Edits to a minibinder against PurS

The target is the phosphoribosylformylglycinamidine synthase subunit PurS from a Nitrososphaerota archaeon. The binding site consists mostly of loops, and the binder is a helical protein of 89 residues. All structures and binding effects described here are computed, not measured.

Target sequence: MTTVSEFKIDLLISPKPELRNPEGDTILQDLLLRNNFDYVTSVSVSKVIQLIVKADDLDDAKNKATIICDELRLYNPLVSSCTIRGTE

Starting binder sequence: SRELYEKLIDELSEQLEEIIRKKTKNIKFPIAQSLGDFLLVFDSAAADGAVSPKQLGRLREALAKVDAGGYASTPEARSKRRQLAKFLQ

Computed backbone of the complex, before any changes:
């Protein structure tokens, strides 16, 4: 008999650092600098996709999430990166 | 740099052509993603002063293919297409 648990896995999808982040640039220019928060020099906006994964353990859940991310093109590695984080 | 953006735009163009050629069942999702990726690269290139005639030519071809198939049919895809078209003006 195998016990199966559920794990929360966050897929953090961020633009590659060499690319601009237009939403972040708008937040910086139109909100932060306009309101005298000029000590902020950069803003970057990323997307988080949260999965609830049935798995034997956290490492298994992360592996399943990696496969999903790669096979279903949840992000485009040409312009973005995906960081996989597990939460207990 | 201009080299980085030209390489990325060439690769994005090839990805778009493959998406269209394969005619997957839910083509609207990968088309909207592709347009967003083009927009990210063009916004970056413009911010760095690195937009070139070759890049604009590839964008024009990409939008023509999307238009010919009517693939920019969701509100998200239409918005991204509209933003990209501004680079051609």
């Amino acid at each position: 008999m195998t016990t199966v648990s559920e794990f929360k896995i966050d897929l953090l999808i961020s633009p590659k650092p060499e690319l601009r982040n237009p939403e972040g640039d708008t937040i910086l220019q139109d909100l932060l600098l306009r309101n005298n928060f000029d000590y902020v020099t950069s803003v970057s906006v990323s997307k988080v996709i949260q999965l609830i994964v049935k798995a034997d353990d956290l490492d298994d859940a992360k592996n399943k999430a990696t496969i999903i991310c790669d096979e279903l093109r949840l992000y485009n590695p040409l312009v973005s990166s995906c960081t996989i984080r597990g939460t207990e | 740099s201009r080299e980085l953006y030209e390489k990325l735009i060439d690769e994005l163009s090839e990805q778009l052509e493959e998406i269209i050629r394969k005619k997957t069942k839910n083509i609207k999702f990968p088309i909207a993603q592709s347009l967003g990726d083009f927009l990210l690269v063009f916004d970056s290139a413009a911010a760095d002063g690195a937009v070139s005639p070759k890049q604009l030519g590839r964008l024009r071809e990409a939008l023509a293919k999307v238009d010919a198939g009517g693939y920019a049919s969701t509100p998200e895809a239409r918005s991204k297409r509209r933003q990209l078209a501004k680079f051609l003006q």

The site spans two stretches of the target, P15 to D25 and L72 to V79, which mix nonpolar side chains with charged and polar ones. The starting binder meets them with its first and second helices. Each design is made from, and compared with, the current lead, which is initially the starting binder.

1. P30Y/D43N improves predicted binding. Both edits lie in the binder's second helix. P30 has no lasting contact with the target, whereas Y30 rests against target L72 and hydrogen-bonds to its backbone. Binder Q33 also gains a hydrogen bond to target R73, and N43 lies against target P22 as D43 did. The tyrosine's reach and hydroxyl group plausibly help, but this design cannot separate the two edits. It becomes the current lead.

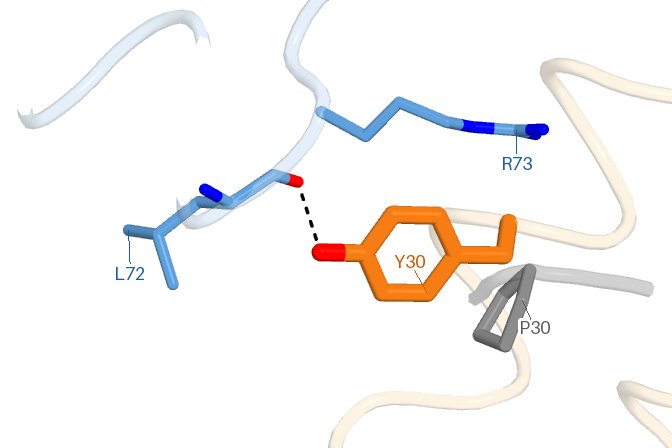
P30Y beside target L72 and R73, with the old side chain in gray, the new one in orange and target residues in blue. In every panel, a dashed line is a polar contact in that particular model; a bond that most other predictions lack is treated as absent in the text.

2. S44H underperforms in silico. In the second helix, S44 touches target L19 and R20 and hydrogen-bonds to the R20 backbone. Histidine keeps these contacts and extends to target N21 and P22, but binder L40 loses target P15 and binder A47 loses target R20. The ring may be too bulky to sit against this loop without displacing its neighbors. The edit is dropped.

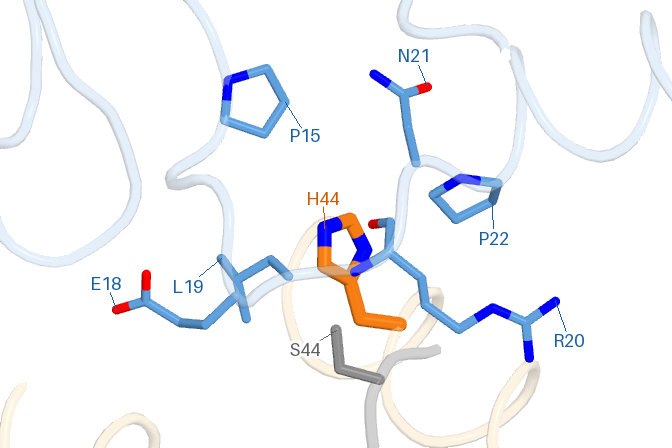
S44H with target P15 and the stretch from E18 to P22.

3. With Q15D/Y30G, the predicted effect is strongly negative. In the first helix, D15 retains the glutamine's hydrogen bond to target N76. Glycine at position 30 gives up both the packing and the hydrogen bond at target L72, and binder Q33 loses its bond to target R73. Removing the tyrosine is a plausible cause, especially as glycine also favors helices poorly, though D15 may contribute. Neither edit is kept.

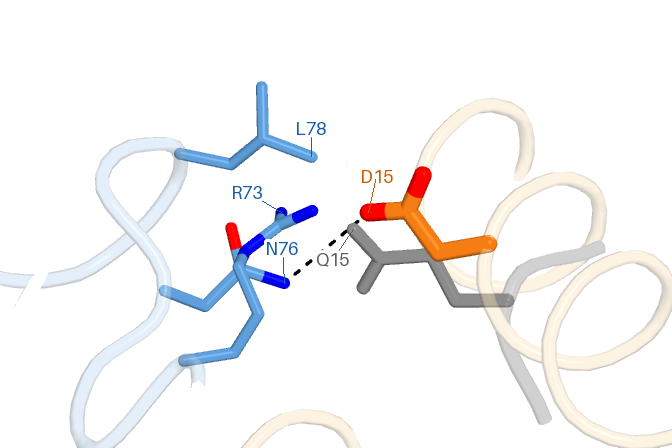
Q15D with target R73, N76 and L78.

4. A47G/P53E outperforms the current lead in silico. In the second helix, A47 leans on target R20, whereas G47 hydrogen-bonds to that residue through its own backbone, perhaps because losing the methyl group allows a closer approach. Position 53, in the third helix, makes no sustained target contact as either proline or glutamate, so any effect there is probably indirect. The two edits are not tested apart, and both are carried forward.

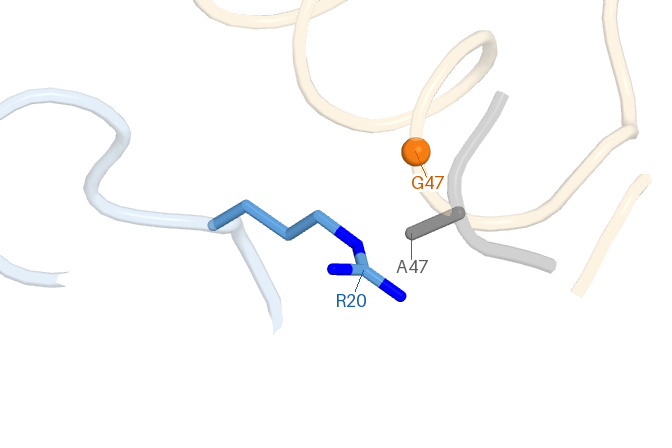
A47G with target R20.

5. L8V reduces predicted binding. In the first helix, L8 only grazes target L19 and L78, and the shorter valine grazes target V79 instead. New contacts appear elsewhere, from binder Y5 to target L19, binder L12 to target V79 and binder D48 to target R20, so the contacts do not explain the decline. Valine's weaker preference for helices could matter. L8 is retained.

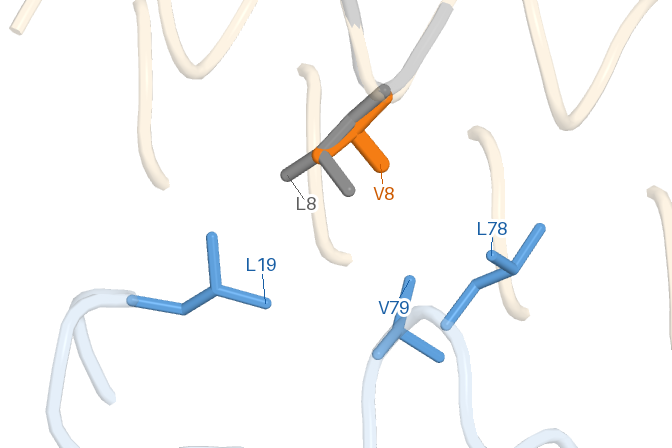
L8V with target L19, L78 and V79.

6. L8I/S44Y is much less likely to bind, by the model. I8 stays at the fringe of the interface, brushing target L19, L78 and V79. Y44, like histidine before it, keeps the bond to the target R20 backbone and spreads onto N21 and P22. Binder L40 loses target P15 and L19, and binder N43 loses target P22, despite gains elsewhere at target R73 and L78. This again suggests crowding by a ring at position 44, although I8 may share responsibility. Both edits are discarded.

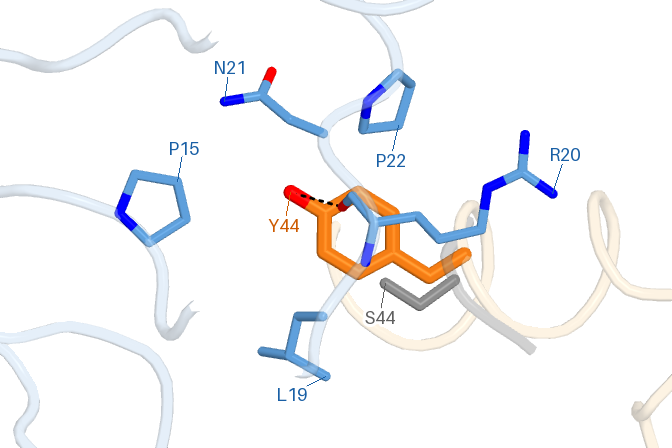
S44Y with target P15 and the stretch from L19 to P22.

7. Q15V leaves predicted binding essentially unchanged. Q15 hydrogen-bonds to target N76 and lies against L78, while valine makes only slight contact with N76. Binder D37 also loses its hold on target N76, and binder Q33 its bond to target R73. In exchange, binder F29, Y30 and L39 gain packing against target L74, R73 and P22, respectively, which may offset the lost polar contacts. The current lead stands.

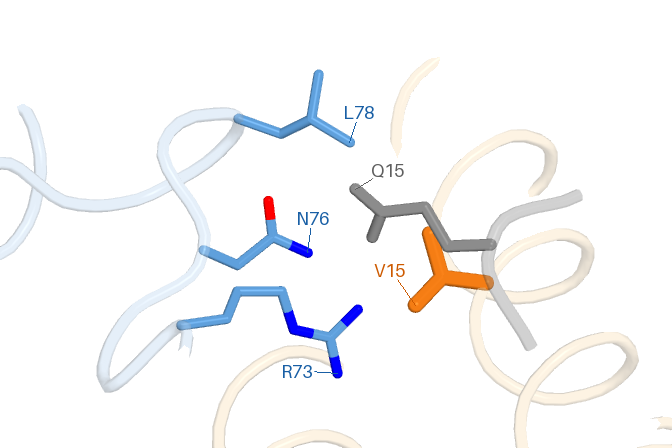
Q15V with target R73, N76 and L78.

8. E11K is predicted to stabilize the complex substantially. Both side chains lie against target L78 from the first helix, and the lysine forms no salt bridge. The contact changes occur in the second helix: L39 gains target P22 and L40 gains target R20 and N21, while S44 loses its packing on R20 and G47 its hydrogen bond to it. The charge reversal may improve the overall electrostatics or shift how the binder sits, but the local contact does not explain so large a gain. This design becomes the current lead.

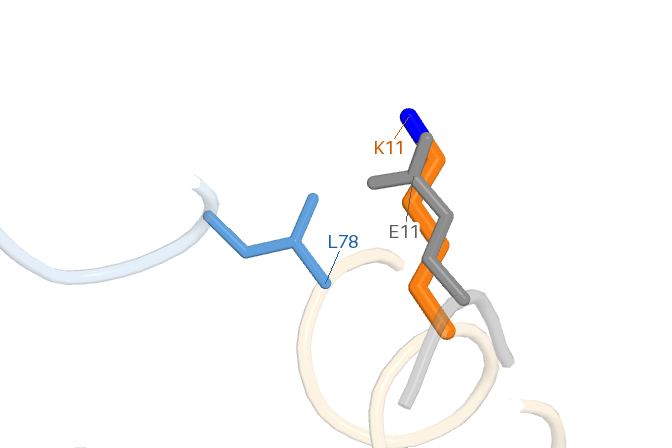
E11K with target L78.

9. Y30D/D37T sharply reduces predicted binding. D30 touches target R73 but replaces neither of the tyrosine's interactions with L72. Further along the second helix, T37 still meets target N76 and V79 but lacks the aspartate's hydrogen bond to N76. The bond from binder Q33 to target R73 disappears too, as it did in the design containing Y30G. Each edit removes a hydrogen bond, so either could account for the loss, and neither is adopted.

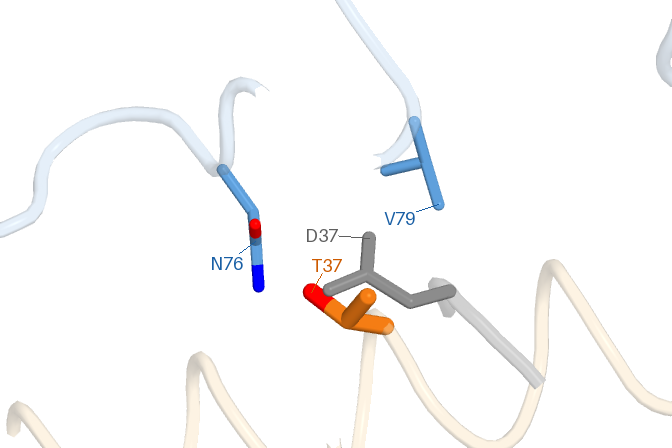
D37T with target N76 and V79.

10. For D37E/L39P, the predicted effect is negative. E37 preserves the aspartate's hydrogen bond to target N76 and its packing with N76 and V79. P39 keeps only a faint version of the leucine's contact with target P22, and the salt bridge from binder D48 to target R20 is lost, although the first helix gains some contacts. Proline lacks the backbone NH that a helix needs, making it the likelier cause, but it is not tested alone. The current lead is kept.

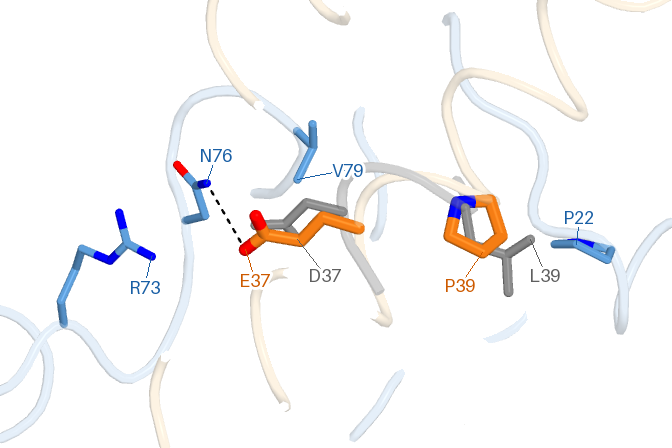
D37E/L39P with target P22, R73, N76 and V79.

11. D48E has no clear effect on predicted binding. In the second helix, D48 forms a salt bridge with target R20, whereas the longer glutamate finds no stable partner on the target. The backbone of binder S44 also loses a hydrogen bond to R20. These interactions therefore appear to add little, perhaps because water competes for the charged groups. The edit is not carried forward.

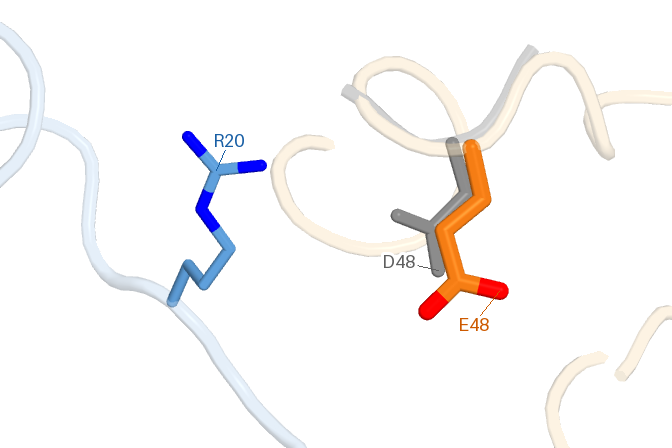
D48E with target R20.

12. L12Y underperforms by a wide margin in silico. In the first helix, L12 lightly touches target N76, L78 and V79. With tyrosine there, the model cannot place the binder reliably, so no new contacts can be described. A large ring may not fit at this position, though that remains an inference. L12 stays.

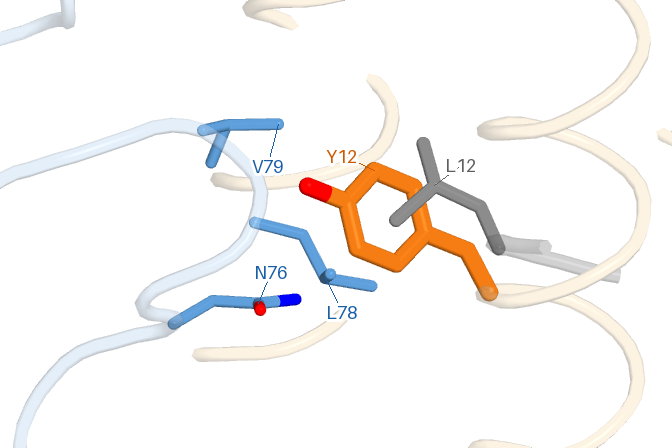
L12Y with target N76, L78 and V79.

13. N43D, which restores the starting residue, is predicted to destabilize the complex. In the current lead, N43 lies against target P22 and hydrogen-bonds to target D25 and the R20 backbone. Aspartate keeps only the P22 contact. Binder L39 and L40 also lose packing along this stretch, while S44 and G47 regain contacts with target R20. The likely reason is that an amide can donate hydrogen bonds, whereas a carboxylate cannot and would repel target D25. This single edit supports the asparagine, which is retained.

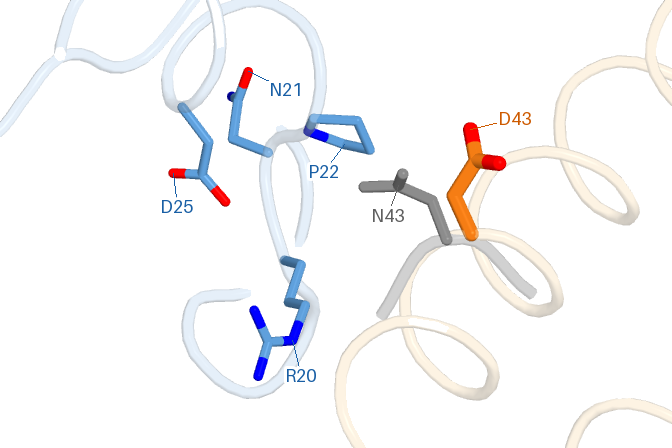
N43D with target R20, N21, P22 and D25.

14. With Q15Y, the binder is less likely to bind, by the model. Tyrosine lies against target R73 and gives up the glutamine's contacts with N76 and L78. Binder D37 loses target N76, and binder Q33 its bond to target R73. Q15V incurred similar losses without a predicted penalty, so they are not the whole explanation. The difference may be the ring's bulk, or the absence of the compensating packing seen with valine. The edit is dropped.

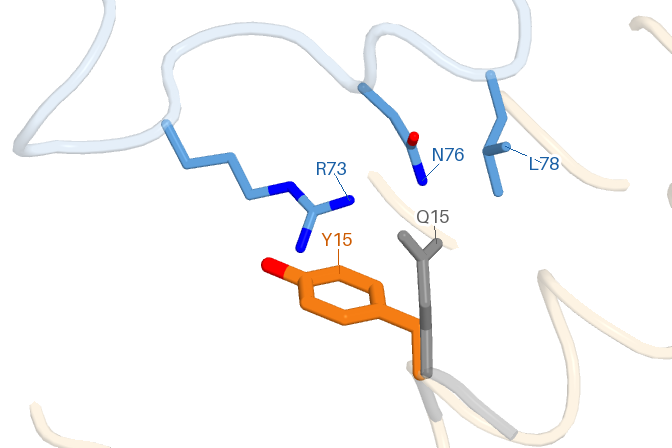
Q15Y with target R73, N76 and L78.

15. Predicted binding is reduced by S44N/E76S. N44 keeps the serine's hydrogen bonds with target R20 and its contact with L19, and adds packing against R20. However, binder L39 loses target P22, and binder L40 shifts from target R20 and N21 to P22. Binder position 76, in the fourth helix, has no persistent target contact with either residue. A larger side chain at position 44 again seems to disturb its neighbors, but an indirect effect of E76S cannot be excluded. Neither edit is kept.

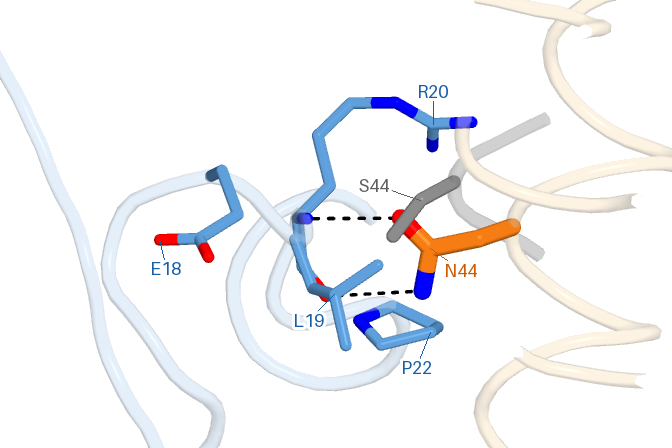
S44N with target E18, L19, R20 and P22.

16. L8F/S44P is predicted to destabilize the complex severely. F8 turns the leucine's light touch on target L19 and L78 into firm packing. P44, however, loses the serine's contact with target L19 and its hydrogen bonds with R20, while binder L39 and L40 lose packing against target P22 and R20, respectively. Proline can donate no hydrogen bond and may bend the helix, which would fit the result, but the effect of F8 alone is unknown. Both edits are discarded.

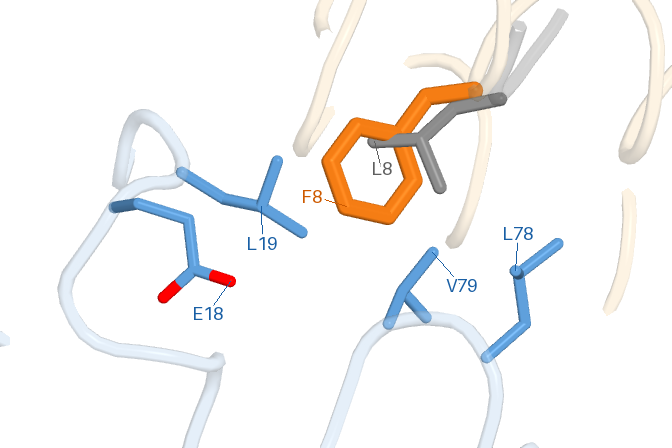
L8F with target E18, L19, L78 and V79.

17. L12F/L40W greatly reduces predicted binding. F12 presses on target L78 and V79 more firmly than leucine does. L40, in the second helix, is surrounded by target P15, L19, R20, N21 and V79; tryptophan keeps L19 and V79 and reaches P22, but loses the rest. Binder Y30 also loses its bond to the target L72 backbone, although binder D37 gains a salt bridge with target R73. Either ring could be too large, and the result with L12Y argues against blaming W40 alone. The current lead is unchanged.

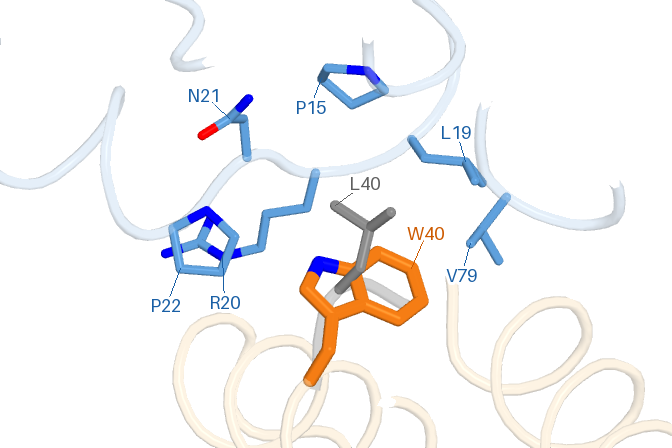
L40W with target P15, V79 and the stretch from L19 to P22.

The best design overall is design 8, which carries E11K/P30Y/D43N/A47G/P53E. It far outperforms the starting binder in silico, and its interface is predicted with confidence.

Final binder sequence: SRELYEKLIDKLSEQLEEIIRKKTKNIKFYIAQSLGDFLLVFNSAAGDGAVSEKQLGRLREALAKVDAGGYASTPEARSKRRQLAKFLQ

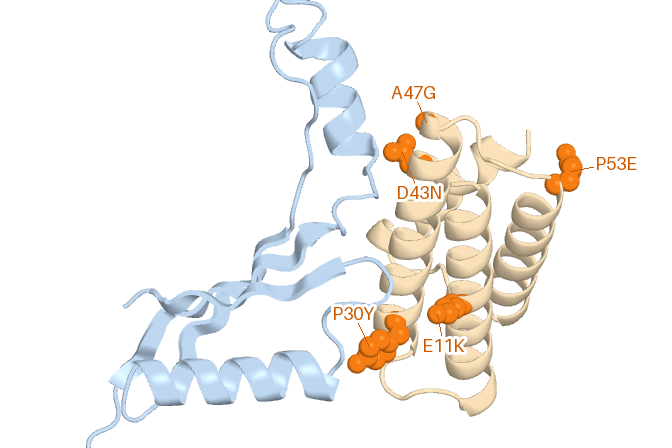
The final complex, with the target in pale blue, the binder in pale orange and the side chains that differ from the start as orange spheres.

The predictions favor a binder whose second helix spans both stretches of the site. At one end, Y30 offers a ring and a hydroxyl to target L72, F29 meets target L74, and Q33 hydrogen-bonds to target R73 and the backbone of R73 and L74. D37 supplies a hydrogen-bond acceptor to target N76. Further along, L39 covers target P22, and L40 fits among target P15, L19, R20, N21 and V79. Position 43 favors a neutral amide that can donate to target D25 and the R20 backbone, and position 44 favors a small hydrogen-bonding residue, serine.

In the first helix, lysine is strongly favored over glutamate at position 11, beside target L78, and leucine remains the best-supported choice at positions 8 and 12. G47 and E53 are supported only as a pair. The model tolerates valine at position 15 and the loss of the salt bridge at position 48.

The predictions disfavor rings at binder positions 12, 15 and 44, valine at 8 and aspartate at 43. On the weaker evidence of paired edits, they also disfavor tryptophan at 40, proline at 39 or 44, and replacing Y30 with a small residue. At this site, a larger side chain that touches more of the target often coincides with lost contacts nearby and weaker predicted binding.